# Side chains at the interface of a minibinder and GrpE

Target, protein GrpE from Gammaproteobacteria: MNEETEIKDVEMEQTEENKAPVVDADEVENVEELDAGNSIDKQQDEEVTKLKEEIVRLHAEMDNIRKRNAREFDNLRKFALDKFAKSLIPVADSLDKALEVSQKDDCQVTAEQMIEGTQMTQKVFLKVLKDNGVEVINPVNEKFNPEFHEAMTQVPNPDLKPNTIVDVFQKGYILNGRLVRPAMVVVSK

Starting binder, 64 residues: SDEAIKELEEILDEMEENAEKLEEFAEKVGKKDKKLMGVIIVILSLLRALIAILRAILEEMKNQ

Computed backbone of the complex, before any changes:
Amino acid sequence: MNEETEIKDVEMEQTEENKAPVVDADEVENVEELDAGNSIDKQQDEEVTKLKEEIVRLHAEMDNIRKRNAREFDNLRKFALDKFAKSLIPVADSLDKALEVSQKDDCQVTAEQMIEGTQMTQKVFLKVLKDNGVEVINPVNEKFNPEFHEAMTQVPNPDLKPNTIVDVFQKGYILNGRLVRPAMVVVSK
Amino acid sequence: SDEAIKELEEILDEMEENAEKLEEFAEKVGKKDKKLMGVIIVILSLLRALIAILRAILEEMKNQ
Repeated sequence: MNEETEIKDVEMEQTEENKAPVVDADEVENVEELDAGNSIDKQQDEEVTKLKEEIVRLHAEMDNIRKRNAREFDNLRKFALDKFAKSLIPVADSLDKALEVSQKDDCQVTAEQMIEGTQMTQKVFLKVLKDNGVEVINPVNEKFNPEFHEAMTQVPNPDLKPNTIVDVFQKGYILNGRLVRPAMVVVSK
Repeated sequence: SDEAIKELEEILDEMEENAEKLEEFAEKVGKKDKKLMGVIIVILSLLRALIAILRAILEEMKNQ
């Protein structure tokens, strides 16, 4: 090893930090090689230090990018959710108005007109849900599944297998893969 | 934002109160007009579904 590479280490030894090792005065015959070796080792040590500092800086930069991307995604998601919620508020206002009218004694609006208005409100509600990726759980005649259904009661029904959903008392909903509300059902026994 | 969350929480509180008033009204109406009671029950069902969806939206807005 003694090599420039041929060099690598012929002249080993001593990296030249300009202060040759003073330990062995009788072994100074390789001072020049030592000095050259020391200079190369010192430059490599400085380069390794700079690379380590760069790695630390890049890791910090990557963490900052990850945090910024996560915040930007979260802001977009919250913006879309806010828009979705605001699309539902008119449905709430329509229902509140129907209630206000129905509570008055003079009853100038007939039940048939209220049914029609409520059906229109329901159509708007379901369209807003569909446009925003809400899945409706309405599992009539399906097998009871406790992951998505909650049984309110059981009734005898000889025409159906046990644990078959006879009727849906309240529909369930899934938003973005998360269960919002289970379907509340009546099951056969 | 925190302000959108607070606004939605206030709307949900009001909607819960209206749902309770609707239940009381449905009991009163049911003694006199079964067809109108049926309409009110449908309205109540829609309002409760709407509350459930808005609560889910609120929880997603708070999600870390």

The site on GrpE is mostly helical. Its nonpolar middle includes Leu88, Ala92, Leu95 and Phe125. Met114 and Ile115 lie at one end, and Leu81, Arg77 and Arg178 at the other. Binder helix 2 runs the length of this surface, while helix 1 supplies flanking contacts.

Every structure and every effect on binding described here is a computational prediction, not a measurement. Each mutant is compared with the parent sequence, meaning the best design so far.

## Helix 2 and the nonpolar surface

How should the I53L mutant rank against the parent sequence in binding GrpE?

Result: Far below it, in the prediction. Binder Ile53 sits among target Phe84, Leu88, Leu129 and Tyr173, and with leucine the binder has no reliable placement. The two side chains are equal in size, so this pocket probably selects for shape as well as hydrophobicity.

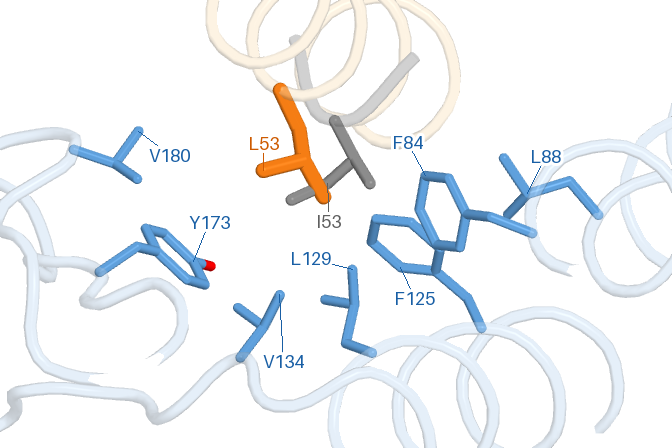
I53L near target Phe84, Leu88, Leu129 and Tyr173, with the old side chain gray, the new one orange and target residues blue. Dashes in these pictures mark polar contacts in a single prediction; the text goes by what most predictions agree on, which may be fewer bonds.

Does L50N represent an improvement in binding?

Result: No, a large predicted regression. Binder Leu50 nestles against target Leu88, Val91, Ala92 and Phe125, whereas the mutant cannot be positioned with confidence. Burying an amide among these nonpolar side chains would likely leave it short of hydrogen bonds.

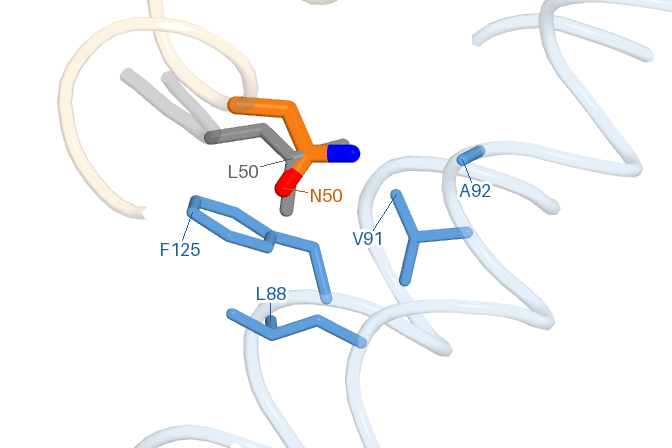
L50N with target Leu88, Val91, Ala92 and Phe125.

Is binding lower or higher after L36Q, L46F and I57Y together?

Result: Much lower, as computed. In the parent sequence, Leu36 meets target Met114, Leu46 meets target Leu95 and Gln122, and Ile57 meets target Leu81, Phe84 and Ala85. No dependable complex emerges for the mutant. Added polarity or aromatic bulk could be responsible, but their effects cannot be separated.

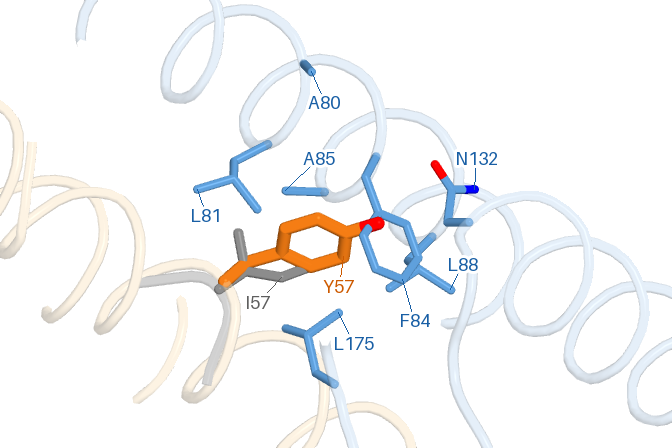
I57Y, with the mutant laid onto the parent's pose, near target Leu81, Phe84 and Ala85.

## Around target Ala85 and Arg77

Is L8M predicted to strengthen or weaken binding?

Result: Predicted to weaken it. Leu8, on binder helix 1, only grazes target Ala85, yet methionine leaves the binder's placement uncertain. So light a contact does not explain the loss.

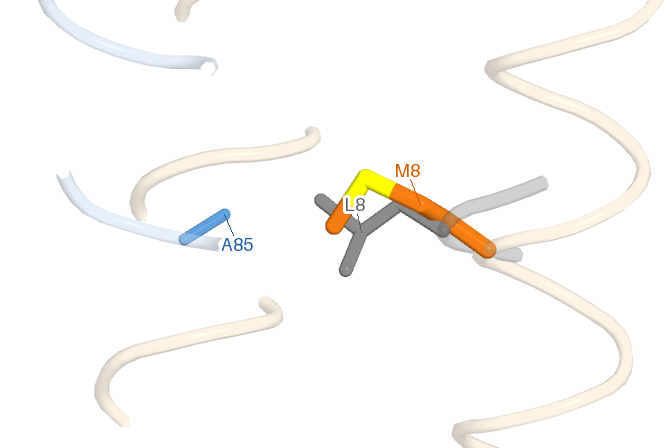
L8M beside target Ala85.

Is N63Y likely to be harmful to binding?

Result: No, it is predicted to be neutral, and the parent sequence stays. Asn63, in the binder's terminal loop, brushes target Arg77 and Arg178. Tyr63 makes a backbone hydrogen bond with Arg77, but such a bond needs no aromatic ring, which may be why tyrosine adds little.

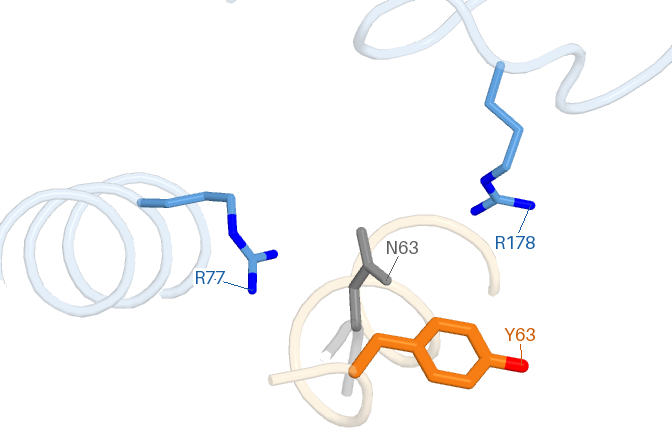
N63Y with target Arg77 and Arg178.

Is the design a worse binder after L54V?

Result: Yes, it is expected to bind far worse. Leu54, on binder helix 2, rests on target Ala85 and Leu88, and the valine mutant has no trustworthy bound structure. Valine is shorter and less favorable in a helix, so it may fail to fill the same space.

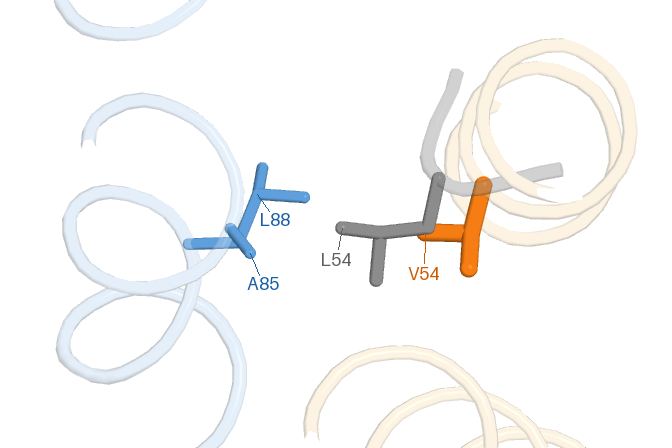
L54V with target Ala85 and Leu88.

Where should I57D rank against the parent sequence?

Result: Far below it in predicted binding. Binder Ile57 covers target Leu81, Phe84 and Ala85, while aspartate gives no convincing arrangement of the two proteins. A carboxylate here would presumably have to shed water with no compensating partner.

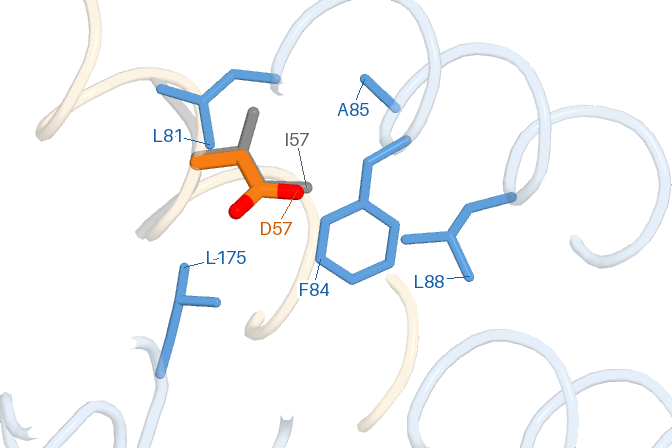
I57D, overlaid on the parent's pose, near target Leu81, Phe84 and Ala85.

## From target Leu95 toward Met114

Does L47Q improve binding?

Result: No, a regression is predicted. Leu47, on binder helix 2, has only a glancing contact with target Leu95, and the mutant's position is unresolved. That contact is a thin explanation, though the leucine may also support the binder's own fold.

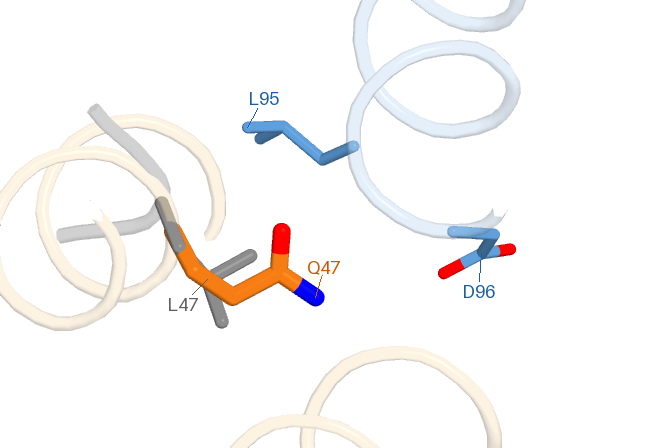
L47Q near target Leu95 and Asp96.

Is binding lower or higher with L36P, V39A and A49M combined?

Result: Predicted binding is much lower. On the parent's helix 2, Leu36 contacts target Met114, Val39 contacts target Met114 and Ile115, and Ala49 contacts target Phe125 and Tyr173. The mutant cannot be placed reliably. Proline may distort the helix and methionine may crowd the aromatic rings, but this mutant isolates no single cause.

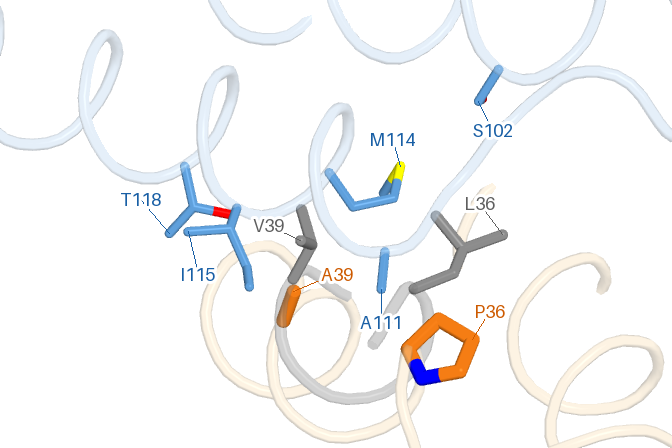
V39A and L36P near target Ala111, Met114 and Ile115.

Is L36D expected to strengthen or weaken binding?

Result: Expected to weaken it greatly. Binder Leu36 leans on target Met114, and with aspartate the modelled complex becomes uncertain. A short, charged side chain is probably a poor partner for methionine.

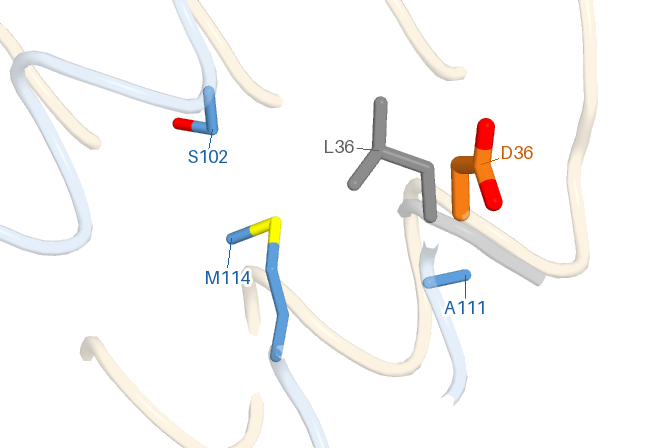
L36D, superimposed on the parent's pose, near target Ser102, Ala111 and Met114.

Is V42Q likely to harm binding?

Result: No, the computed effect is neutral, so the starting design remains the parent sequence. At this position on binder helix 2, both valine and glutamine merely skim target Thr118, suggesting an edge site that tolerates polarity. Binder Ile53 loses its contact with target Leu88 at no evident cost.

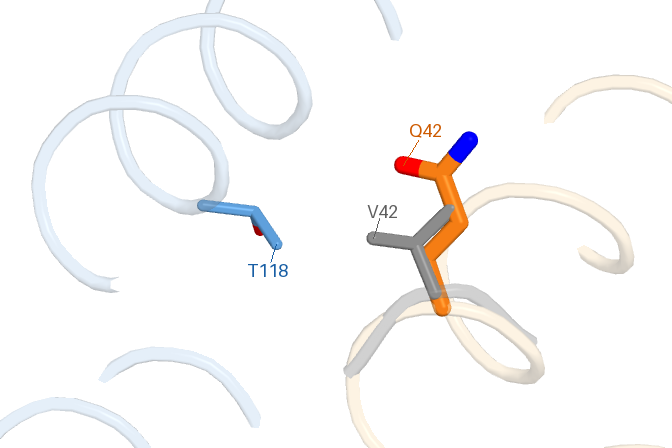
V42Q beside target Thr118.

Does V39A alone make a worse binder than the parent sequence?

Result: No, it is predicted to bind better, and it becomes the parent sequence. Binder Ala39 keeps valine's contacts with target Met114 and Ile115 and adds Ala111. Elsewhere, binder Leu46 gains target Thr121, binder Ile53 trades target Phe84 and Leu88 for Phe125, and binder Lys35 leaves target Ala111.

A small, helix-favoring residue may let helix 2 settle more snugly. The earlier loss with L36P, V39A and A49M therefore probably arises from one or both of the other substitutions.

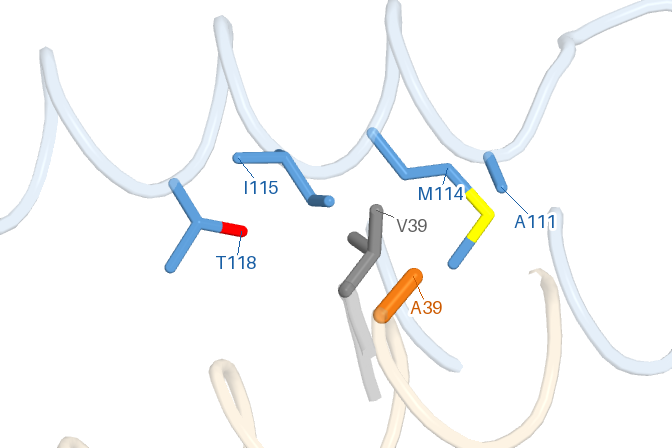
V39A with target Ala111, Met114, Ile115 and Thr118.

## Helix 1 and the flanks of the site

How should a mutant carrying A4P, F25W and I43N rank against the parent sequence?

Result: Above it in predicted binding, and all three substitutions are carried forward. On binder helix 1, Pro4 presses against target Asp82, which alanine hardly reaches. The larger Trp25 exchanges phenylalanine's contact with target Gln103 for Ser102, Cys107 and Met114. On helix 2, Asn43 gives up isoleucine's packing with target Leu95, Leu99 and Thr118, instead touching Met114 and hydrogen bonding to Thr118.

Binder Asn18 also gains a hydrogen bond to target Asp96, and both it and binder Lys21 now meet target Leu99, while binder Leu36 loses target Met114. Having a hydroxyl partner may make the amide at position 43 acceptable, but no substitution can be credited individually.

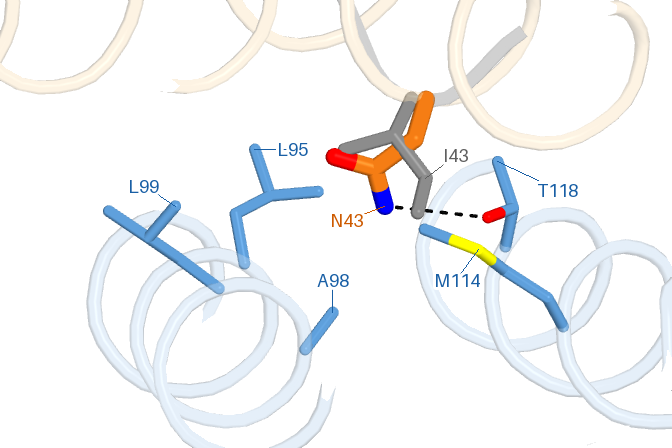
I43N among target Leu95, Leu99, Met114 and Thr118.

Does E60I represent an improvement in binding?

Result: No, a large computed regression, and glutamate stays. Glu60, near the end of binder helix 2, forms salt bridges with target Arg77 and Arg178. Isoleucine keeps the backbone hydrogen bond to Arg77 and the contact with target Leu81, and adds target Leu175, but it cannot pair with the arginines. Binder Ile53 also loses target Phe125. The added nonpolar contact apparently cannot make up for the missing charge.

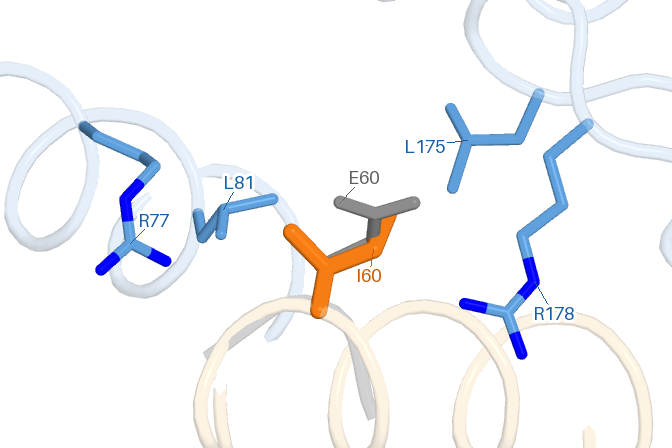
E60I with target Arg77, Leu81, Leu175 and Arg178.

Is binding lower or higher after I11L?

Result: Higher, as modelled, and the substitution is kept. Ile11, on binder helix 1, lies against target Ile89, whereas Leu11 scarcely reaches it. The contacts do not explain the gain, although leucine's greater preference for helices might contribute.

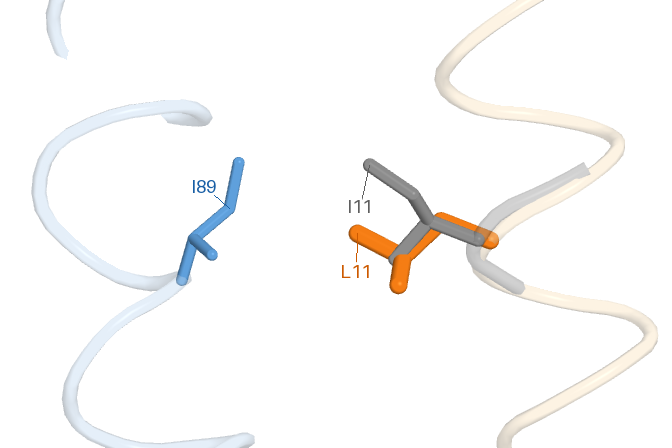
I11L beside target Ile89.

## The whole interface

The best design carries A4P, I11L, F25W, V39A and I43N. It is predicted to bind far better than the starting design, and its interface is modelled with confidence.

Final binder: SDEPIKELEELLDEMEENAEKLEEWAEKVGKKDKKLMGAIIVNLSLLRALIAILRAILEEMKNQ

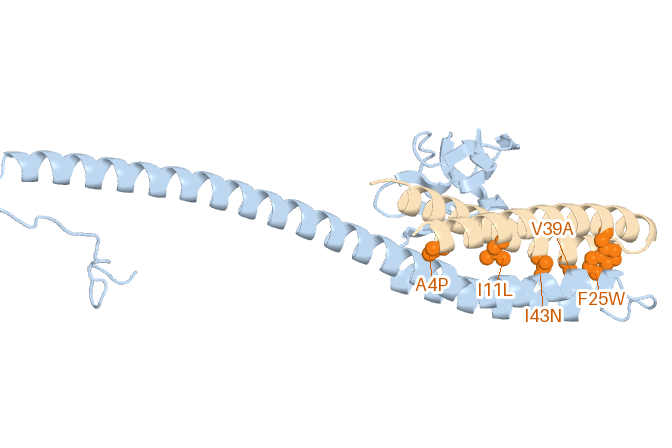
The final complex, with GrpE pale blue, the binder pale orange and side chains that differ from the start as orange spheres.

The predictions favor a closely fitted nonpolar face on binder helix 2: Leu50, Ile53, Leu54 and Ile57, facing the target from Phe125 and Leu88 to Leu81. Leucine is also preferred to the alternatives tried at binder positions 8, 36 and 47, and alanine to valine at 39. Glutamate is favored over isoleucine at 60, near the target's arginines, although its salt bridges do not appear in the final model. Leu11 is favored, as are Pro4, Trp25 and Asn43 as a set.

The predictions argue against asparagine at binder position 50, glutamine at 47 and aspartate at 36 or 57. Polar side chains seem better placed at the edge, as at 42, or beside a partner such as target Thr118. Within the nonpolar core, even the conservative substitutions I53L and L54V are strongly disfavored.